The target is the bacterial UPF0235 protein FD142_1289.

Target sequence: MIATETGSNWLRPLADGVEIILHIQPGACRTEIVGPRGDALKVRVAARAVDGAANEALLDFLAQCLGLRRRAVRILRGELSRHKAIWAAIGPDVAIRRLMGTT

Starting nanobody, numbered sequentially along the chain like the target: QVQLQESGGGLVQAGGSLRLSCAASGSTISGYAAGWYRQAPGKQREFVAISKGELKIYAGSVKGRFTISRDNAKNTVYLQMNSLEPEDTAVYYCNVATKNTTYWGQGTQVTVSA

Modelled complex:
């Protein structure tokens, strides 16, 4: 897939899904989406560090939030960083509904 | 229950402009994500633009040329399409993503001649 198109926001549409830019805050009491912060979606994670176990917990959490199977969510960039790019196999409309809630 | 009615499509020469409207009834849509998709003959439906609150996201192929907007008093979503190209020819659908489901309009045809 060619990813030559960019949005200025935390959610970028792709041909086969979306790219979600996250800012991870480790060491929280529980994993939760905080909300948009600048060009990223801030997520608190109940793990002490940004490592493999924390990544698995994050991806499980996102898959559940998005209503996706675990294999439909993966890290594209930033596996050992607080700033991660996540791919998810859904449309932008569903991603926004699930990650930002509805009224 | 939300009903969506698109309008504003038509035939336009390349370089021209159109404004699409999507009037919603049955429920207020101001709190929901609302957007536009399009489908050209023989192709899969593709994302064009979506808006929720202050957030606006565009497909790369239309960024800088198309602008999504809303008029909450009229419960309506718009797509301003400038600098149209023949490749923009498609049926344009609006949608609204509520808590439980996504509602779609029936579509409006946009045809851009060379």
């Amino acid at each position: 897939m060619i990813a030559t198109e960019t949005g200025s926001n935390w959610l970028r549409p792709l041909a086969d899904g979306v790219e979600i830019i996250l800012h991870i805050q480790p060491g929280a009491c529980r994993t939760e989406i905080v909300g948009p912060r600048g060009d990223a979606l801030k997520v608190r994670v109940a793990a002490r560090a940004v490592d493999g176990a924390a990544n698995e917990a994050l991806l499980d959490f996102l898959a559940q939030c998005l209503g996706l199977r675990r294999r439909a969510v993966r890290i594209l960039r930033g596996e050992l960083s607080r700033h991660k790019a996540i791919w998810a196999a859904i449309g932008p409309d569903v991603a926004i509904r699930r990650l930002m809630g509805t009224t | 229950q939300v009903q969506l009615q698109e309008s504003g499509g038509g035939l336009v020469q390349a370089g021209g402009s159109l404004r699409l409207s999507c009037a919603a009834s049955g429920s207020t849509i101001s709190g929901y994500a609302a957007g536009w998709y399009r489908q050209a003959p023989g192709k899969q439906r593709e994302f064009v633009a979506i808006s929720k609150g202050e957030l606006k996201i565009y497909a790369g192929s239309v960024k800088g040329r198309f602008t999504i907007s809303r008029d909450n008093a009229k419960n309506t979503v718009y797509l301003q399409m400038n600098s149209l190209e023949p490749e923009d020819t498609a049926v344009y659908y609006c949608n609204v993503a509520t808590k439980n489901t996504t509602y779609w309009g029936q579509g409006t045809q946009v045809t851009v001649s060379a």

All structures and binding effects described here are computed, and none is measured.

The first design changes the binder with A33L in CDR1 and T102Q in CDR3. Neither original residue has assignable contacts, because the starting nanobody cannot be placed reliably on the target. Per the run, the pair appears to boost predicted binding greatly, and it becomes the running best. L33 lies against the target's helical residues I96 and R97, and Q102 also meets R97. Leucine plausibly supplies nonpolar surface that alanine lacks, although the two changes are not tested apart.

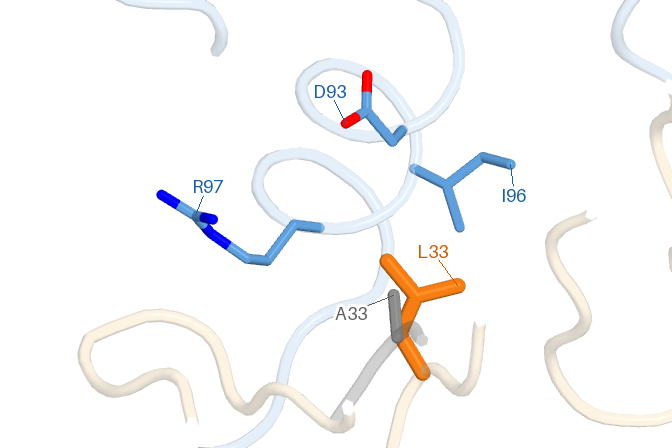
Binder change A33L near target D93, I96 and R97, with the old side chain gray, the new one orange and target residues blue. Here and below, any dashes link polar atoms that lie close in one sampled model; the text counts only contacts that most of the models share.

The next design combines L55D and I57T in CDR2, where L55 touches target W10 and I96, and I57 touches target L11 and P13. The predicted outcome for engagement of the target is a large loss. The variant has no dependable binding position. Placing a charge and a hydroxyl against a largely hydrophobic patch is the likely cause, with the share of each unknown.

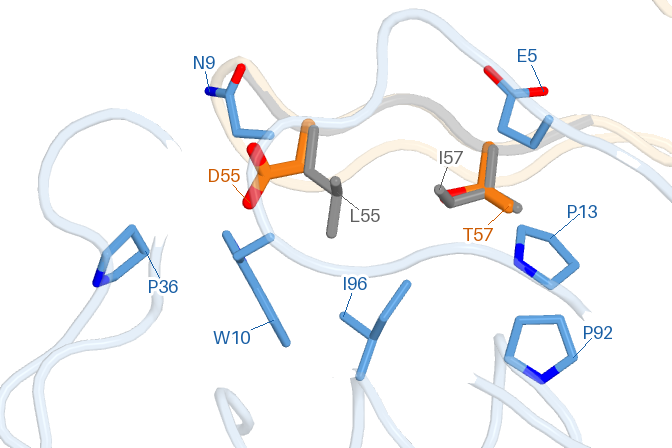
L55D and I57T, laid onto the earlier design's pose, with target residues including W10, P13 and I96.

Y58R replaces a CDR2 tyrosine that only grazes target T4 and P13. In silico, the variant's affinity declines relative to the running best. R58 keeps a faint contact with P13, while binder I50 loses target P92. The arginine gains no evident partner for its charge, but such marginal contacts explain little.

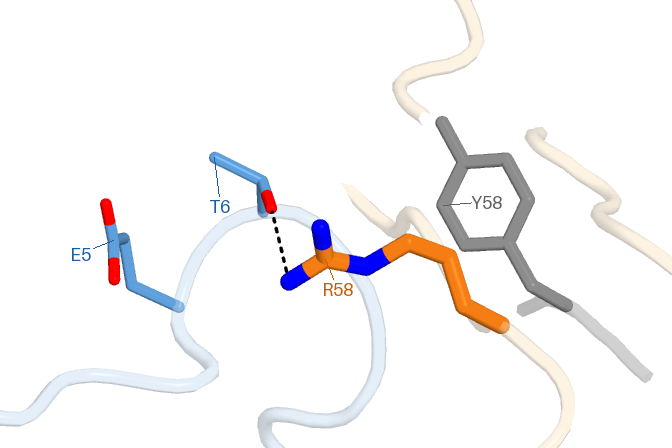
Y58R, shown with target E5 and T6.

G31N in CDR1 is paired with K52A in CDR2. G31 has no stable target contact, whereas K52 rests against target I96 and M100. According to the structural model, the pair increases binding to the target, and both changes are carried forward. N31 brushes target T102, and A52 only skims I96 and M100. Binder F47 gains target D93 and binder I57 gains I96, although I50 loses P92. Removing a long, charged side chain from beside hydrophobic residues may let the binder settle better, but neither change can be credited alone.

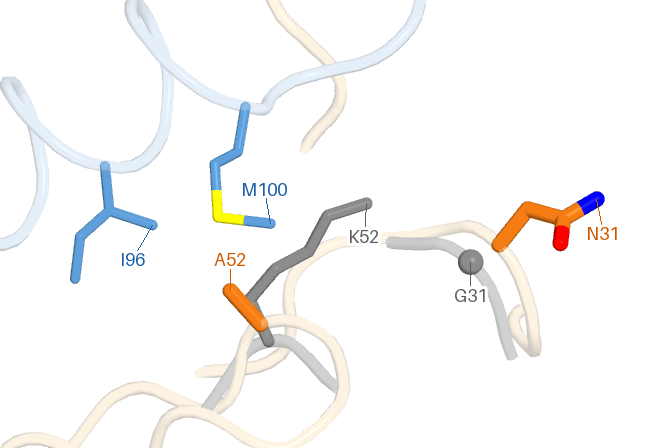
K52A and G31N, shown with target I96 and M100.

The following change is L33Y, at the leucine that sits against target I96 and R97. The predicted hold on the target is much looser. No convincing arrangement of the complex emerges, which suggests that the larger, more rigid aromatic side chain is hard to accommodate against the helix.

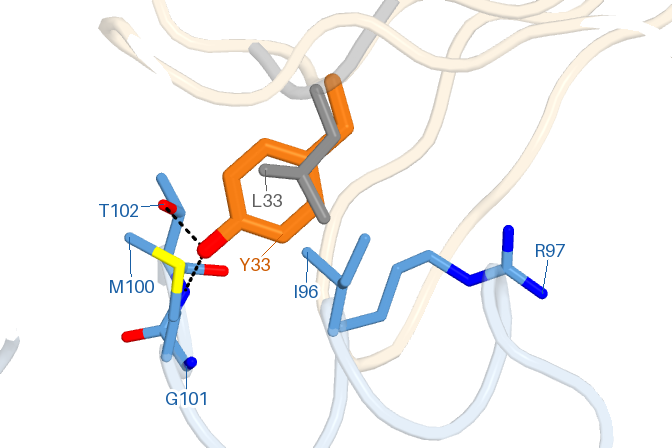
L33Y, shown with target I96, R97, M100, G101 and T102.

Another design joins Y58T with T98G in CDR3. Y58 lightly touches target P13, and T98 lightly touches target R97, G101, T102 and T103. Per the run, these changes appear to compromise predicted binding. Neither new residue keeps a stable contact. Binder I57 gains target P92, but binder K99 loses its backbone-to-backbone hydrogen bond with target T102. Glycine may leave CDR3 too flexible to hold that bond, though Y58T could also contribute.

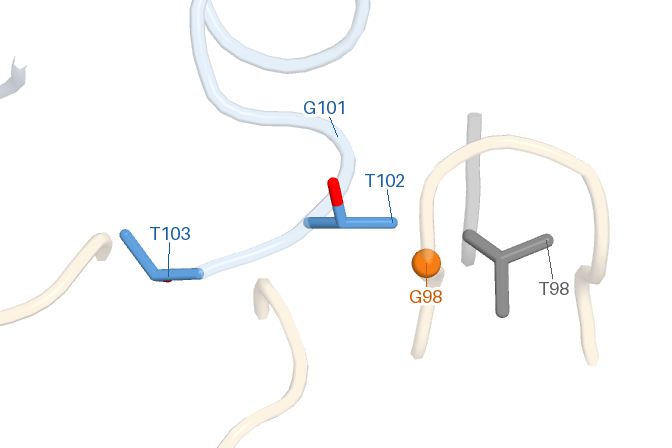
T98G, shown with target G101, T102 and T103.

N100T alters a CDR3 residue in marginal contact with target T103. The computed outcome for engagement of the target is an improvement, and T100 joins the running best. The threonine has no lasting target contact of its own, but binder A97 now meets target R97, and binder K99 meets target R98. The benefit is therefore probably indirect, perhaps because a β-branched residue favors a better loop shape.

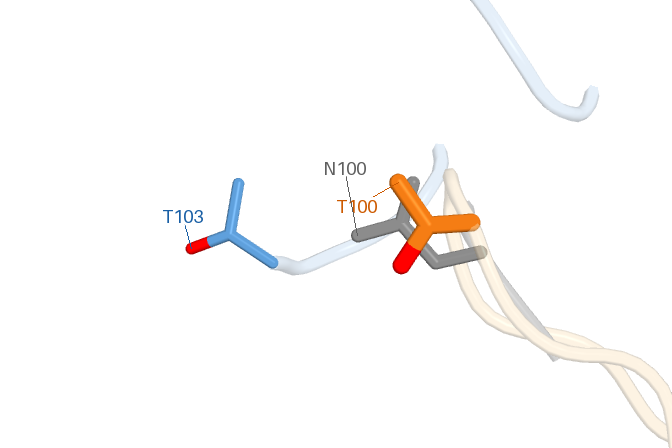
N100T, shown with target T103.

T98I changes the binder threonine that now skims target R97, G101 and T102. In silico, affinity falls far below that of the running best. The variant cannot be positioned with confidence. Isoleucine keeps the branching of threonine but adds bulk and removes the hydroxyl, so this position may need a small polar side chain.

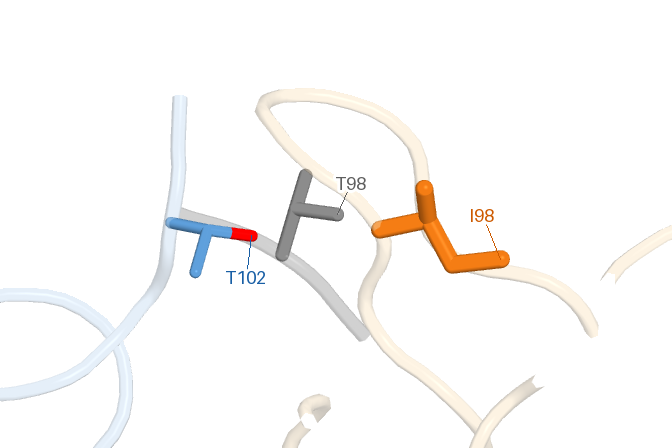
T98I, laid onto the earlier design's pose, with target T102.

A52P places proline in CDR2, where alanine makes slight contact with target I96 and M100. According to the structural model, it decreases binding to the target. P52 presses more fully against both residues, but binder L55 loses I96. Proline's constrained backbone may reshape the loop, trading a useful neighboring contact for a local gain.

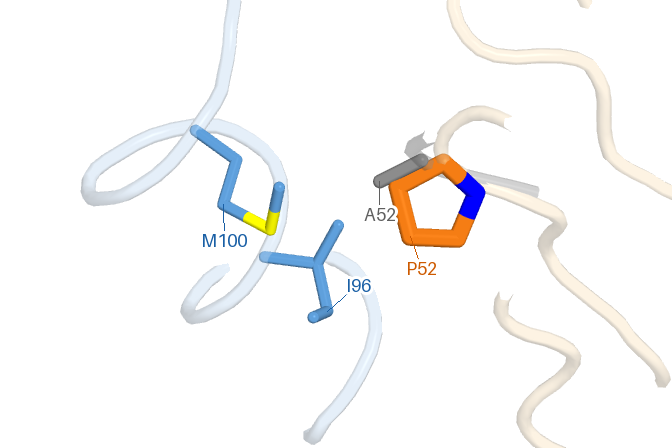
A52P, shown with target I96 and M100.

The changes in the next design are L55M and K99I. Binder L55 contacts target N9, W10 and I96, while binder K99 lies along target R98, G101 and T103 and forms the backbone hydrogen bond with T102. The predicted grip on the target is far looser. The complex has no reliable geometry, leaving the cause unresolved. Flexible methionine may fit less well than leucine, or branched isoleucine may disturb the backbone pairing.

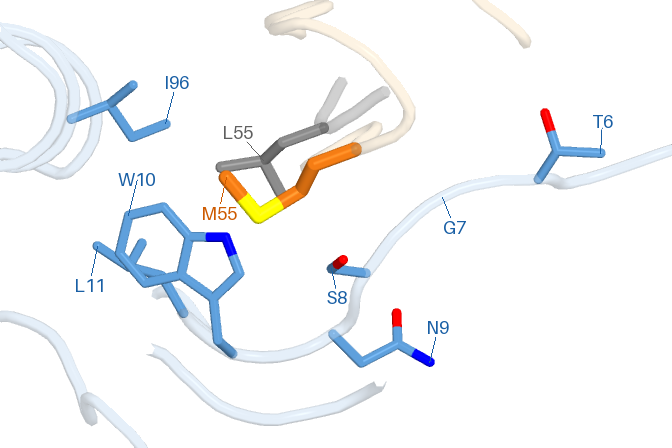
L55M, shown with target T6 through L11 and I96.

I50Q replaces a CDR2 isoleucine that lies against target D93 and I96. Per the run, it appears to compromise predicted binding severely. Q50 touches the same residues, but the binder shifts on the target, with binder I57 losing P13 and binder A97 losing R97. A flexible, polar side chain seems a poor substitute for a compact hydrophobic one that helps seat the binder on the helix.

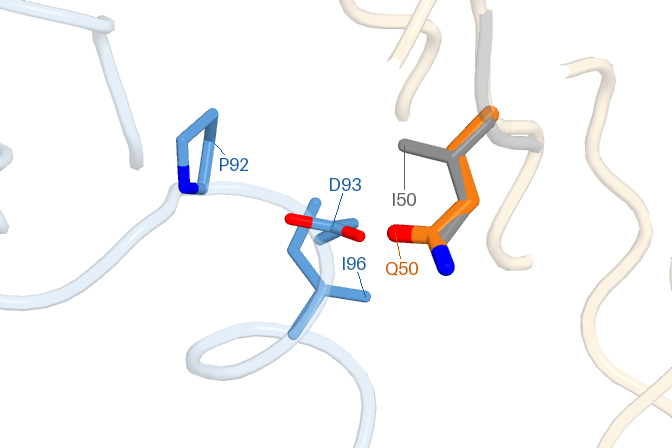
I50Q, shown with target P92, D93 and I96.

L33Y is then tried again on the running best, which now includes N100T and whose L33 touches target I96, R97 and G101. The modelled outcome for engagement of the target is a large loss. This time the complex can be placed: Y33 contacts I96, R97, M100 and T102, and forms a hydrogen bond to the backbone of M100. However, binder I57 loses I96, K99 loses T103 and Q102 loses R97. The ring appears to win its contacts by displacing others across the interface.

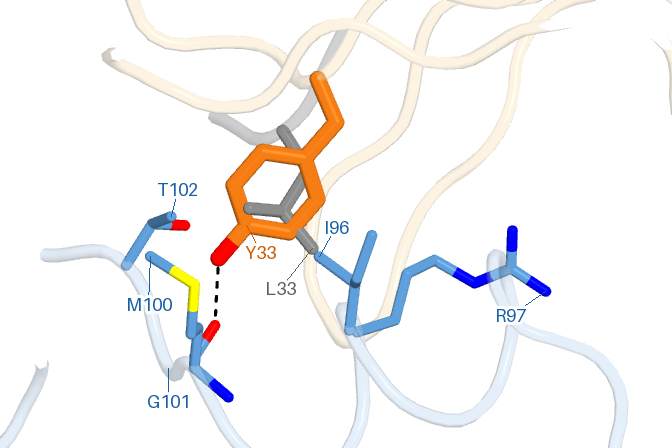
L33Y, shown with target I96, R97, M100, G101 and T102.

A further design combines L33F with Q102E. Binder L33 contacts target I96, R97 and G101, and binder Q102 rests against R97. In silico, this variant's affinity declines relative to the running best. F33 retains the leucine's partners and adds M100, while E102 forms a salt bridge with R97. These apparent gains do not account for the decline. Aromatic bulk may be unfavorable, as with tyrosine, or the salt bridge may not repay the cost of removing water from its charges.

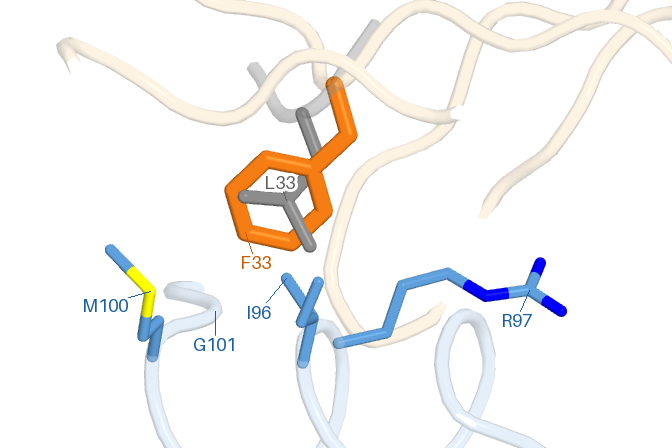
L33F, shown with target I96, R97, M100 and G101.

T98D puts aspartate at the binder position that lightly touches target R97, G101 and T102. According to the structural model, it sharply decreases binding to the target. D98 makes the same faint contacts, with no salt bridge to R97, and binder K99 loses its backbone bond to T102. Together with the glycine and isoleucine variants, this suggests that threonine's size and uncharged polarity help hold CDR3 in position.

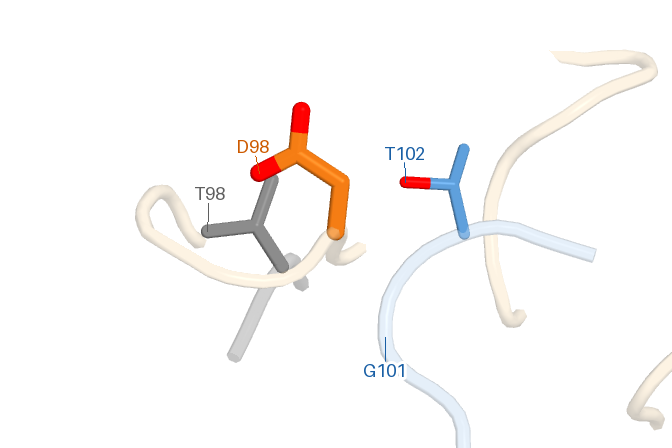
T98D, shown with target G101 and T102.

The next changes are K99R and Q102E. Binder K99 contacts target R98, G101 and T103 and pairs with the backbone of T102, while binder Q102 contacts R97. The computed hold on the target is much weaker. R99 touches G101 and hydrogen-bonds to its backbone, but gives up the lysine's other interactions. E102 again forms a salt bridge with R97, and binder A52 sits more firmly against target M100. Loss of the backbone pairing is a plausible cause, although Q102E, present in both of these weaker designs, may share responsibility.

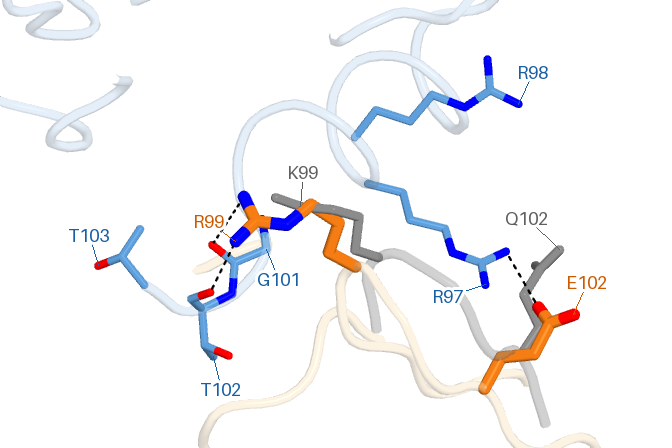
K99R and Q102E, shown with target R97, R98, G101, T102 and T103.

I57V shortens a CDR2 side chain that touches target L11, P13, P92 and I96. Per the run, it appears to boost predicted binding, and it is carried forward. V57 keeps L11, P13 and I96 but no longer reaches P92, and binder A97 loses target R97. The contacts alone do not explain the gain; valine may fit with less crowding while remaining hydrophobic and β-branched.

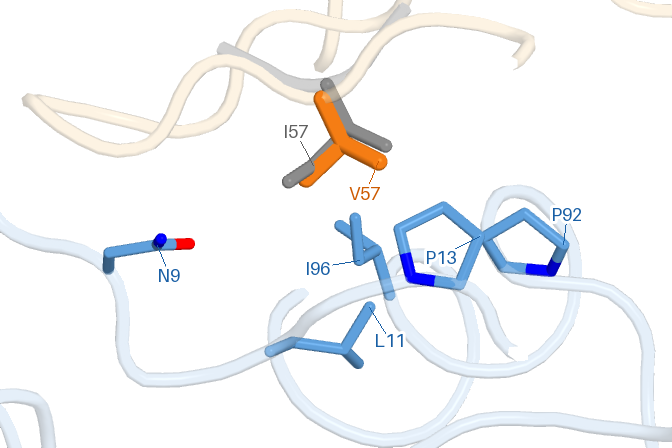
I57V, shown with target N9, L11, P13, P92 and I96.

L55I exchanges the binder leucine touching target N9, W10 and I96 for its isomer. The predicted outcome for engagement of the target is a loss. I55 keeps all of those partners, binder L33 and A52 gain contact with target M100, and binder A97 regains R97. No lost contact explains the result, but branching closer to the backbone may suit this loop less well.

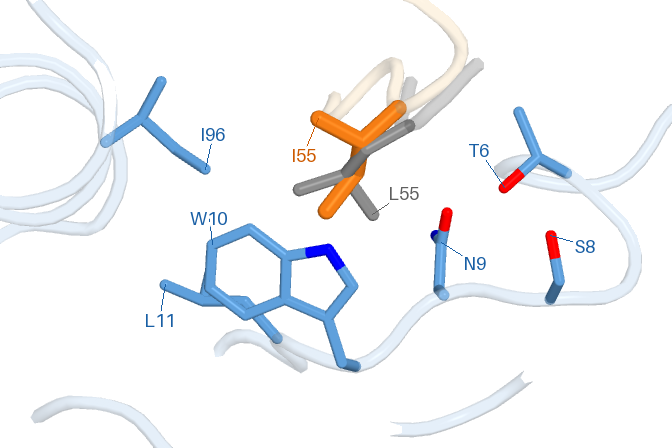
L55I, shown with target T6, S8, N9, W10, L11 and I96.

I50L makes the reverse exchange at the binder residue lying against target D93 and I96. In silico, affinity drops below that of the running best. L50 retains both contacts, but binder V57 loses target L11. As with glutamine, the disruption appears elsewhere in CDR2, suggesting that isoleucine's shape, as well as its hydrophobicity, helps position the loop.

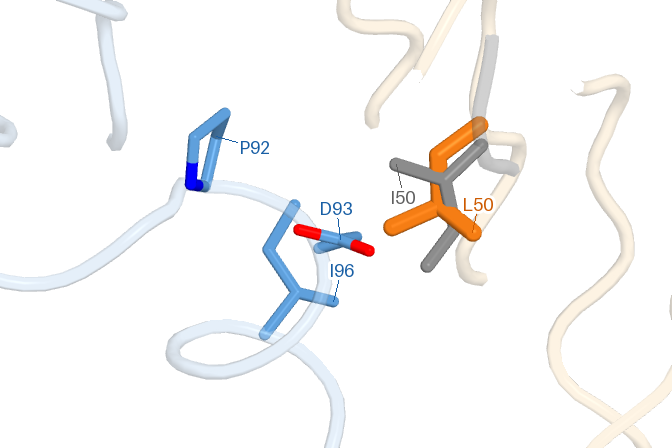
I50L, shown with target P92, D93 and I96.

The best design overall carries G31N, A33L, K52A, I57V, N100T and T102Q. Its interface is modelled with confidence, and its predicted binding far exceeds that of the starting nanobody.

Final sequence: QVQLQESGGGLVQAGGSLRLSCAASGSTISNYLAGWYRQAPGKQREFVAISAGELKVYAGSVKGRFTISRDNAKNTVYLQMNSLEPEDTAVYYCNVATKTTQYWGQGTQVTVSA

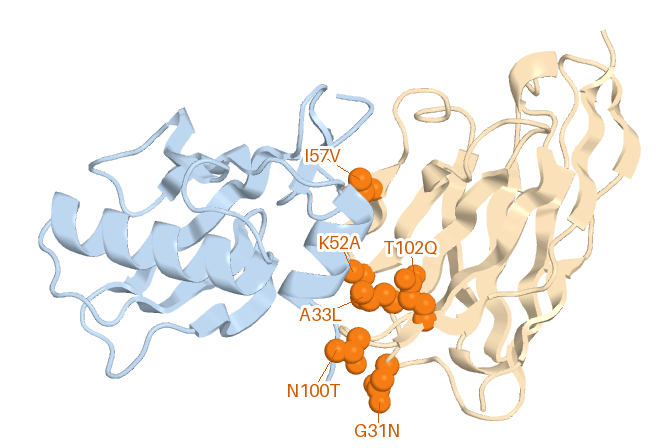
The whole final complex, with the target pale blue, the binder pale orange and side chains that differ from the start as orange spheres.

For this target, the predictions favor aliphatic side chains of closely matched shape around I96. Binder L33 covers target I96, R97 and G101, and binder I50 covers D93 and I96. Binder L55 and V57 link I96 to the target's N-terminal segment, with L55 on N9 and W10, and V57 on L11 and P13. In the framework, Y37 hydrogen-bonds to target D93 and F47 lies against P92 and D93, though neither is varied here. In CDR3, the favored arrangement has K99 alongside the target's C-terminal residues and paired with the backbone of T102, a neutral Q102 against target R97, and threonines at binder positions 98 and 100. A small alanine is preferred at binder position 52.

The predictions argue against aromatic rings at binder position 33, proline at 52, arginine at 58, polar or charged residues on the hydrophobic patch, and replacement of T98 or K99, although some of this evidence comes from paired changes. Even isomer swaps at 50 and 55 lower predicted binding. Designs that add a hydrogen bond or salt bridge do not come out ahead here, so the predictions favor preserving the fit of the whole interface over adding contacts at one residue.